# A helical minibinder against a Crp/Fnr-family regulator

The starting design was a 70-residue helical minibinder set against a putative Crp/Fnr-family transcriptional regulator from Pelagibacterium. All structures and outcomes described here came from model predictions, and none from experiment.

Target sequence: MDEAAAVAAFAELDIFSSFSDEQLRLLAFVCEEVSLAPGDILYSAGDAADGGYVLVSGALEATHSPVEGSKRFRIEPVALVGELGLMLTRPRGASLRAARTSTLLFVPRGAFLKLLRSHPELAEDVATTIRAELSRYLDSIAQLGGRFSS

Starting binder: MEEEIKKVKKFFKKIIKKGEYDISFEELVKFVFENVKIKEKNRKKVLDYLAELFYVFEFLKVLEEIIENR

Predicted complex (target, then binder):
Amino acid sequence: MDEAAAVAAFAELDIFSSFSDEQLRLLAFVCEEVSLAPGDILYSAGDAADGGYVLVSGALEATHSPVEGSKRFRIEPVALVGELGLMLTRPRGASLRAARTSTLLFVPRGAFLKLLRSHPELAEDVATTIRAELSRYLDSIAQLGGRFSS
Amino acid sequence: MEEEIKKVKKFFKKIIKKGEYDISFEELVKFVFENVKIKEKNRKKVLDYLAELFYVFEFLKVLEEIIENR
Repeated sequence: MDEAAAVAAFAELDIFSSFSDEQLRLLAFVCEEVSLAPGDILYSAGDAADGGYVLVSGALEATHSPVEGSKRFRIEPVALVGELGLMLTRPRGASLRAARTSTLLFVPRGAFLKLLRSHPELAEDVATTIRAELSRYLDSIAQLGGRFSS
Repeated sequence: MEEEIKKVKKFFKKIIKKGEYDISFEELVKFVFENVKIKEKNRKKVLDYLAELFYVFEFLKVLEEIIENR
């Protein structure tokens, strides 16, 4: 995948929506391309998280515990998955596999943190976006608060 | 219950506005259960919600530390 395609994929993601073209190219420089055949495992629940992934083409399928049944949901491109691994060392919370031939970009945590420390304006932009998303999330929960008092 | 949930929301919004994400998960859980009566059947759902929210706070804390140290 060339730089222009990687930049276009990152530009579609809300977390990077205020990044300039130059900032997106920095991100593209540190990422690694990953290809998956149908059925290939991206990661499993409990695995150590070393970064985050962007699904550029194809599809992923997330699975929950087999004890709770075969509940599966599909992730379509362009999507950021495992994003907590960009800065946190928490184990993966779900298992993901390719539902069809898929191309992803892997953003290593160390490289991402180094990028943000070298360009603190990026950290400001990301924090602003996440605060806005969290505010919307809290408003959504207020509308769904009745789910706890059935 | 609705008033208790409003108190929890107000606390979270205050944390977000102040940028004070340096709270442990245990402290967050204690605060919520001291201020909001949670039925036992809903306890796991509330804990799962708080865990998800806590990870977002941790993510923001790392970003704020980078911003502060530039």

The binder's third helix did most of the work, laying hydrophobic side chains across the target's L84 and M87 and along the helical stretch from A123 to L134. Binder E58, E64 and R70 bordered that surface with salt bridges to target R90, R131 and E124, respectively. The first helix added contacts around target L134, L138 and D139. Each round edited the best design so far, called the parent.

## The face of the third helix

Round 1 changed L to F at position 53, E to G at position 58 and R to E at position 70. Binder L53 had rested on target L134, E58 on L88 and R90, and R70 on P120 and E124. The variant scored far below the parent, and the model could not place it reliably. Losing both salt bridges, with glycine loosening the helix, was a plausible cause, though no edit could be singled out.

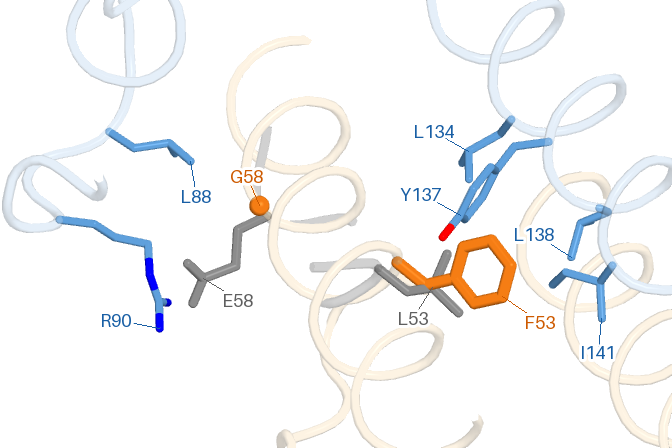
L to F at position 53 and E to G at position 58 near target L88, R90 and L134, with old side chains gray, new ones orange and target residues blue. Each close-up shows one of several predicted models, with close polar atoms joined by dashes; a bond that most other predictions lack is treated as absent in the text.

Round 2 made F to L at position 59, L to A at position 60 and L to H at position 63. Binder F59 had covered target L84, M87 and I130; L60 had met A127, I130 and R131; and L63 had sat among M87, A123, V126 and A127. The set was predicted to bind far worse and gave no trustworthy pose. Together the edits probably stripped too much hydrophobic surface from the middle of the interface.

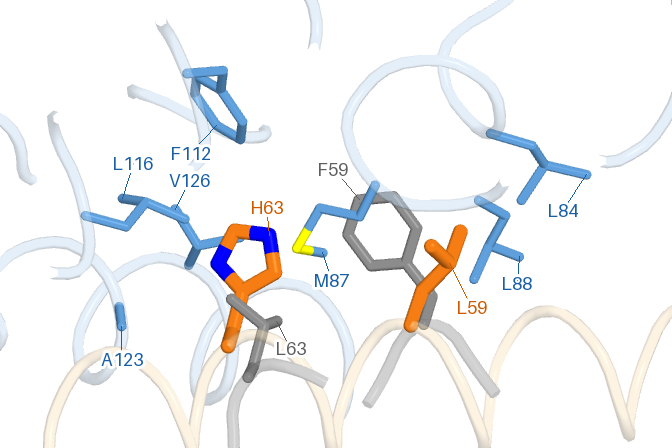
F to L at position 59 and L to H at position 63, overlaid on the parent's pose near target L84, M87, A123 and V126.

Round 3 changed F to E at position 57, where the ring had leaned on target L134. This lone edit was computed to be highly unfavorable, leaving the binding mode uncertain. A carboxylate is costly to bury against leucine, and the ring may also have supported the binder's own fold.

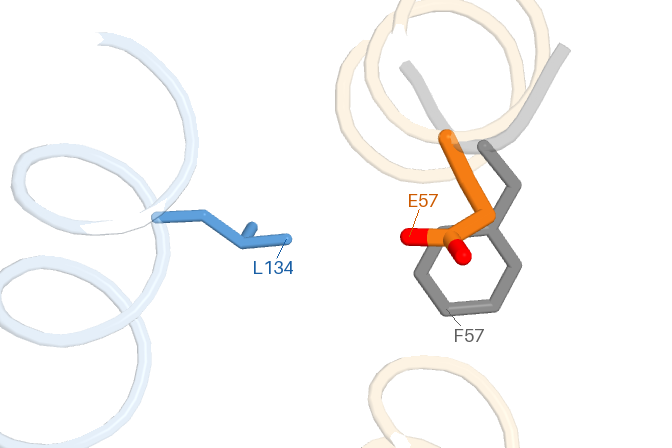
F to E at position 57 beside target L134.

Round 4 tried I to V at position 67, which had touched target A123 and E124. The variant scored level with the parent and was not kept. Valine held the same partners, while binder F59 picked up target L88. The extra carbon of isoleucine seemed dispensable.

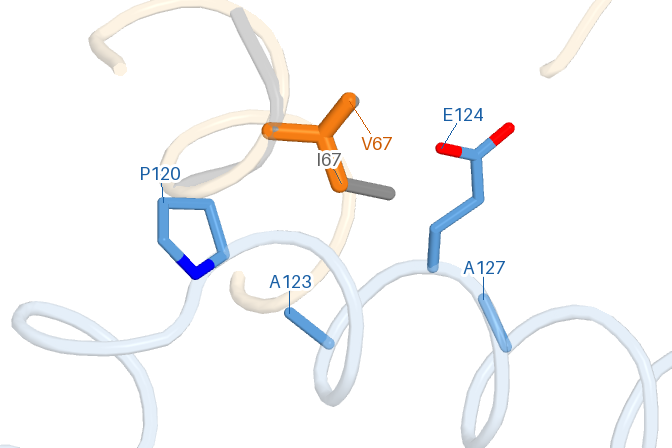
I to V at position 67 beside target A123 and E124.

Round 5 took F to L at position 59 by itself, replacing the ring that lay on target L84, M87 and I130. It was predicted to bind about as well as the parent, which stayed. Leucine kept L84 and M87 and traded I130 for L88. The collapse in round 2 therefore probably came from the other edits or the combination.

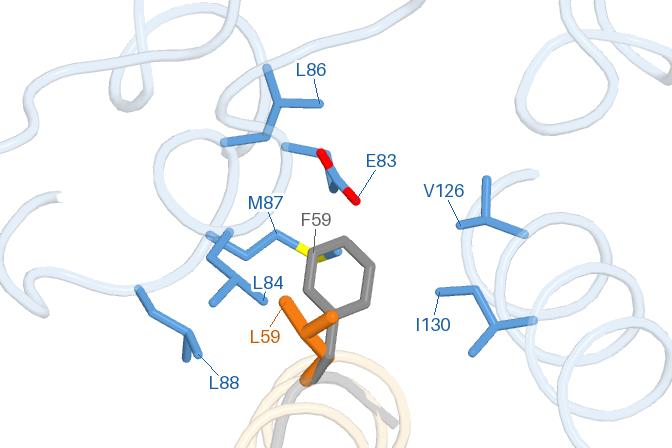
F to L at position 59 among target L84, M87, L88 and I130.

Round 6 combined F to Y at position 54, Y to E at position 55 and L to F at position 60. Binder F54 had grazed target R90, Y55 had lain on L84 and R90, and L60 on A127, I130 and R131. These edits were expected to hurt and were dropped. Binder Y54 found no lasting partner, E55 kept its neighbors and formed a salt bridge with R90, and F60 retained the leucine's contacts. Binder L53, however, left target L134. The larger ring at 60 may have shifted the helix, or the new charge may have sat poorly beside L84.

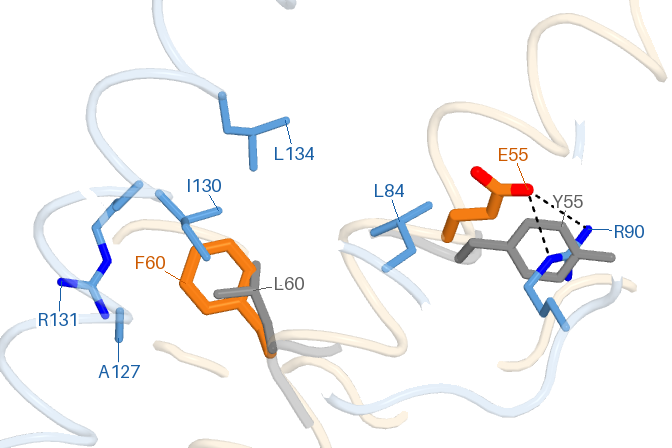
L to F at position 60 and Y to E at position 55, with target L84, R90, I130 and R131.

## The loop after the first helix

Round 7 changed G to K at position 19, a loop residue with no steady hold on the target. The variant was predicted to bind far better and became the parent. The lysine lay near target R131, a like charge, so its own contact did not explain the gain. Elsewhere, binder M1 reached target S149, I5 reached G145 and F59 reached L88. Replacing a flexible glycine may have steadied the loop and repositioned the first helix.

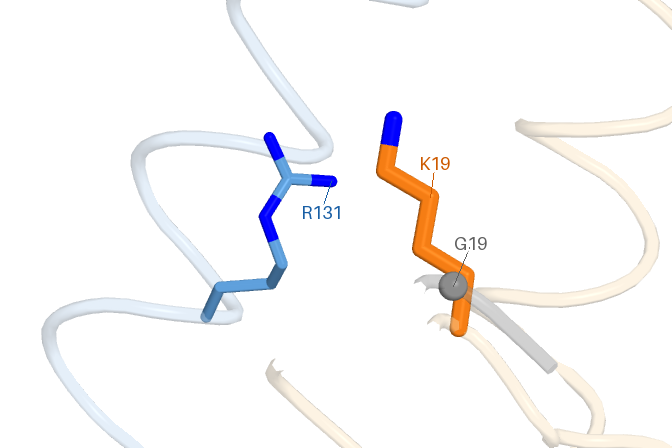
G to K at position 19 near target R131.

## Around the target's L84, Y137 and I141

Round 8 made L to V at position 53, Y to A at position 55 and V to N at position 62. The old residues had contacted target L134, the L84 and R90 pair, and M87, respectively. This variant scored above the parent and replaced it. Binder V53 now met target Y137, while A55 and N62 kept their predecessors' partners. Binder I5 moved from target G145 to I141, where K9 joined it. Smaller side chains at 53 and 55 may have let the helices settle closer, but the credit belonged to the set.

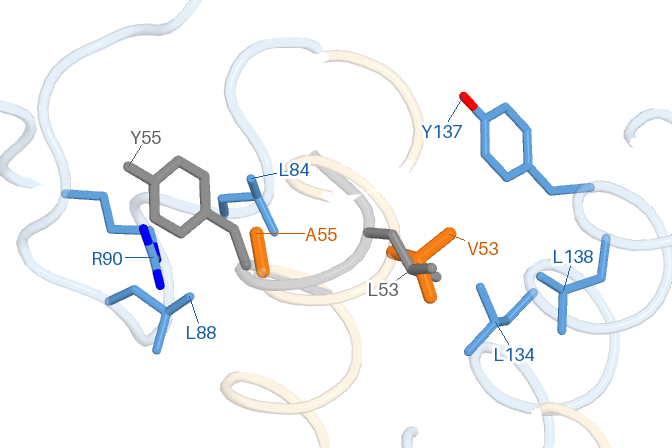
Y to A at position 55 and L to V at position 53, with target L84, R90, L134 and Y137.

Round 9 brought K to I at position 13, D to L at position 48 and I to A at position 67. Binder K13 had formed a salt bridge with target D139, D48 had sat near the like-charged target E68, and I67 had touched A123 and E124. The combination was computed to be strongly unfavorable. Neither I13 nor L48 engaged the target, and A67 kept only E124. Binder K9 shifted to target L138, both it and I5 left I141, and Y49 lost its packing on Y137. Removing the salt bridge may have unmoored the first helix, although the edits were not separated.

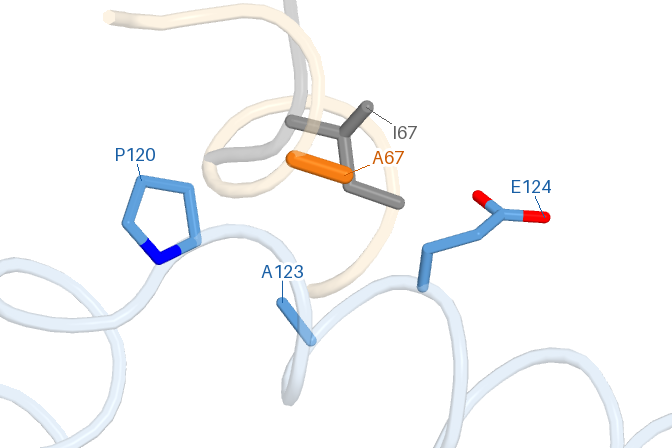
I to A at position 67 beside target P120, A123 and E124.

Round 10 changed I to K at position 16, V to L at position 53 and V to G at position 56. Binder I16 had lain against target R131 and L134, V53 against Y137, and V56 against L134. The result scored far below the parent. Binder K16 hydrogen-bonded to target S135, L53 spread over Y137, L138 and I141, and G56 only brushed I130 and L134. Although binder L60 gained L134, I5 and K9 lost I141, and K9 lost its salt bridge to D139. The likeliest trouble was thinner hydrophobic cover on L134, perhaps compounded by glycine in the helix.

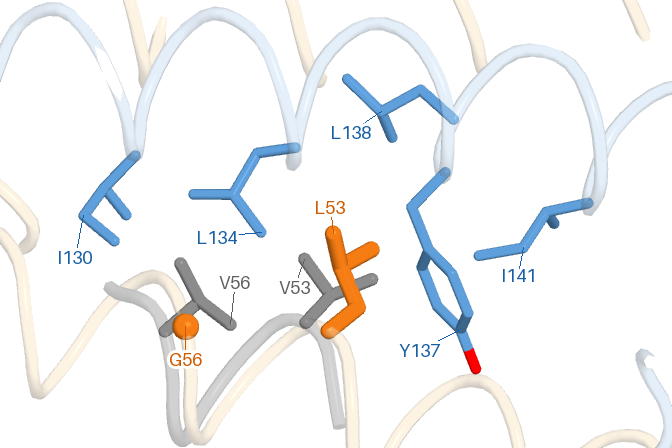
V to L at position 53 and V to G at position 56, with target L134, Y137, L138 and I141.

Round 11 put A to P at position 55, where alanine had touched target L84 and R90. The edit was predicted to weaken binding and was discarded. Proline kept only R90. Binder V53 gained target L144, and K9 exchanged I141 and its D139 salt bridge for L138 and the S140 backbone; I5 also left I141. Proline cannot donate a helical hydrogen bond, so a distorted helix may have caused these shifts.

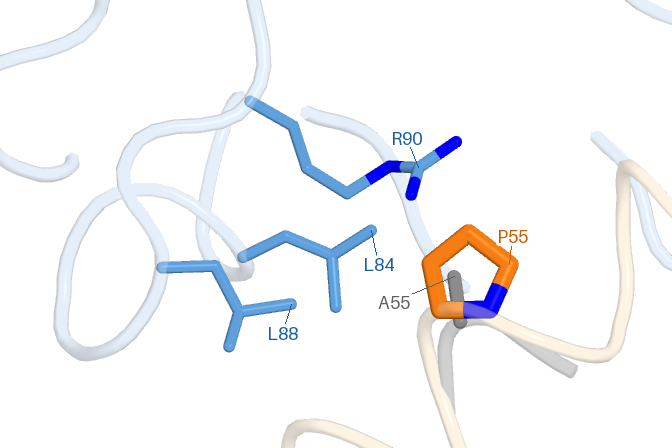
A to P at position 55 near target L84, L88 and R90.

## Along the third helix and the adjoining rim

Round 12 isolated D to L at position 48, the aspartate near target E68. It was computed to be neutral, and the parent stood. Leucine made no persistent contact. The apparent repulsion evidently cost little, and this edit alone was unlikely to explain round 9.

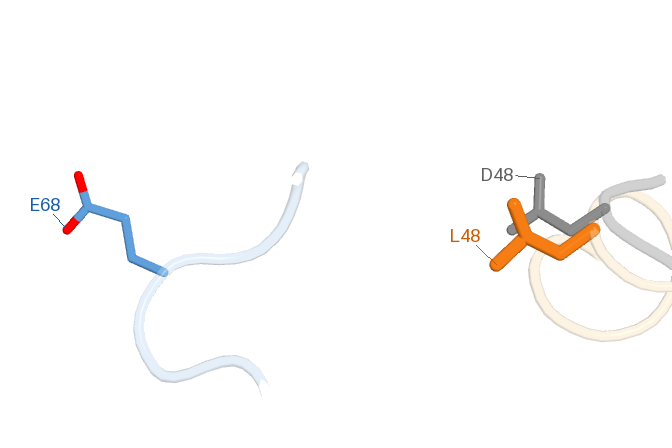
D to L at position 48 near target E68.

Round 13 changed E to G at position 52, which had hydrogen-bonded to target Y137. The score hardly moved, so the edit was not adopted. Glycine offered the target nothing, while binder I5 regained target G145. The hydrogen bond was probably worth little in competition with water.

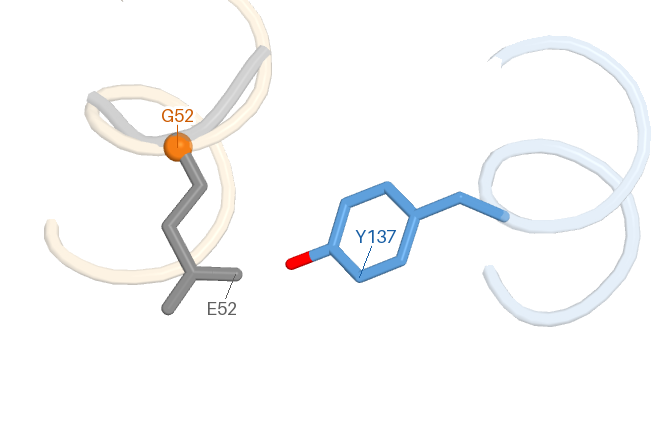
E to G at position 52 beside target Y137.

Round 14 tried V to I at position 56, which had rested on target L134. It was expected neither to help nor to hurt, and valine stayed. Isoleucine met the same leucine, suggesting room for an extra carbon but no reward for it.

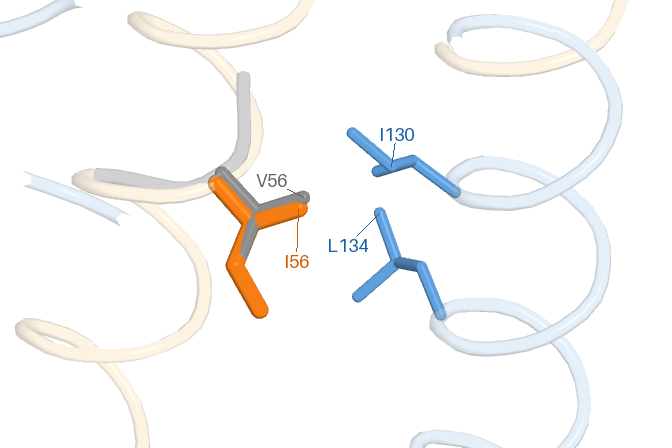
V to I at position 56 beside target I130 and L134.

Round 15 combined Y to D at position 21, F to M at position 59 and I to L at position 67. Binder Y21 had skimmed target R131, F59 had nestled among L84, L86, M87, L88 and I130, and I67 had met A123 and E124. The variant was predicted to bind far worse, with no dependable placement. Since 59 and 67 had each tolerated a conservative edit, suspicion fell on losing a tyrosine that may have braced the loop, but that remained untested alone.

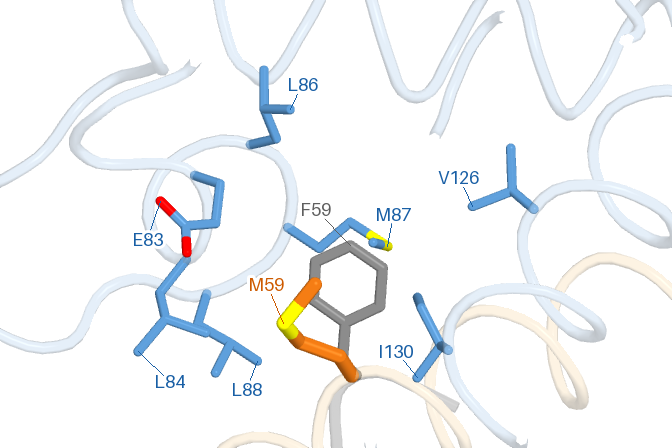
F to M at position 59 among target L84, L86, M87, L88 and I130.

Round 16 made N to H at position 62, where asparagine had touched target M87. The variant scored about even with the parent and was set aside. Histidine kept M87 and added L88, apparently at a rim position too exposed for that to matter.

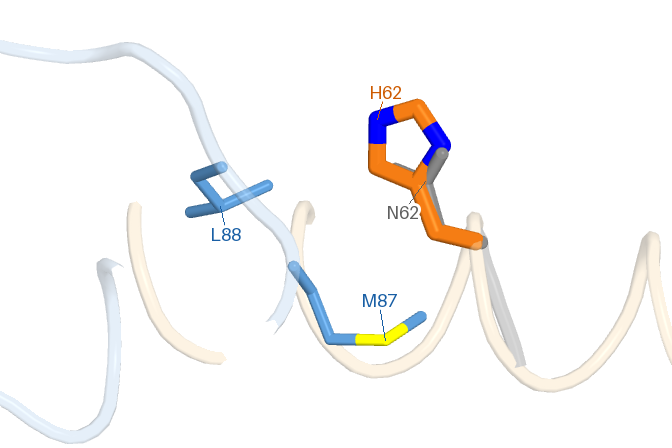
N to H at position 62 beside target M87 and L88.

Round 17 changed E to V at position 52, A to F at position 55 and F to L at position 59. Binder E52 had bonded to target Y137, A55 had touched L84 and R90, and F59 had spanned L84, L86, M87, L88 and I130. Predicted binding was essentially unchanged, and the parent remained. Binder V52 lay against Y137, F55 kept alanine's partners, and L59 gave up L86 and I130. Binder N62 lost target M87, while I5 gained G145. Gains and losses may have cancelled, and bulk at 55 was tolerable in this company.

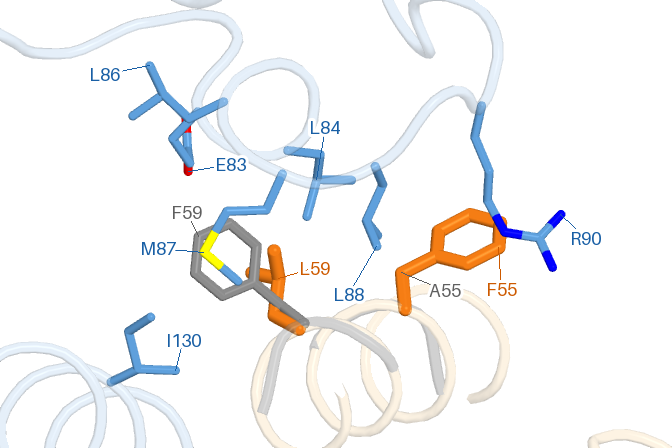
F to L at position 59 and A to F at position 55, with target L84, M87, L88 and R90.

## The resulting interface

The best design was the round 8 variant, carrying G to K at position 19, L to V at position 53, Y to A at position 55 and V to N at position 62. It was predicted to bind far better than the start, with a confidently modelled interface.

Final binder: MEEEIKKVKKFFKKIIKKKEYDISFEELVKFVFENVKIKEKNRKKVLDYLAEVFAVFEFLKNLEEIIENR

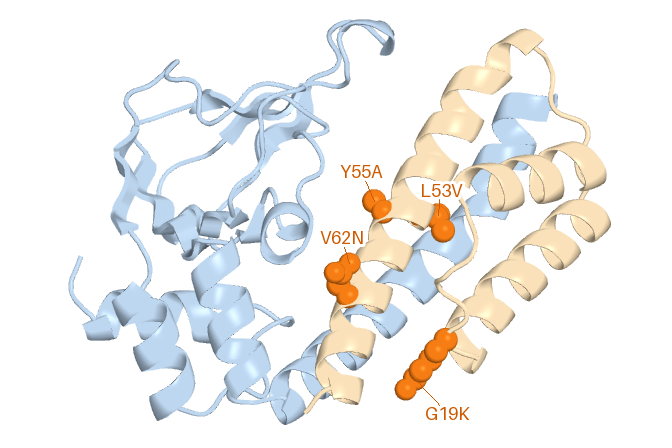
The whole final complex, with the target pale blue, the binder pale orange and side chains that differ from the start as orange spheres.

The predictions favored a continuous hydrophobic face on an unbroken third helix. Binder F57, V56 and I16 covered target L134, and F57 had the clearest individual support. Position 59 took phenylalanine or leucine against target L84, M87 and L88, while leucines at 60 and 63 lined the surface from A123 to I130. Isoleucine or valine served at 56 and 67.

Around that core, the favored design had lysine rather than glycine at 19 and, as a set, V53, A55 and N62. It kept salt bridges from binder K9 and K13 to target D139, from E58 to R90 and from E64 to R131, though none was tested alone. Binder I5, K9 and Y49 gathered around target I141. Positions 48, 52 and 62 were permissive.

The predictions argued against an acid at 57 and proline at 55 and, less directly, against thinning the hydrophobic core or removing its flanking salt bridges.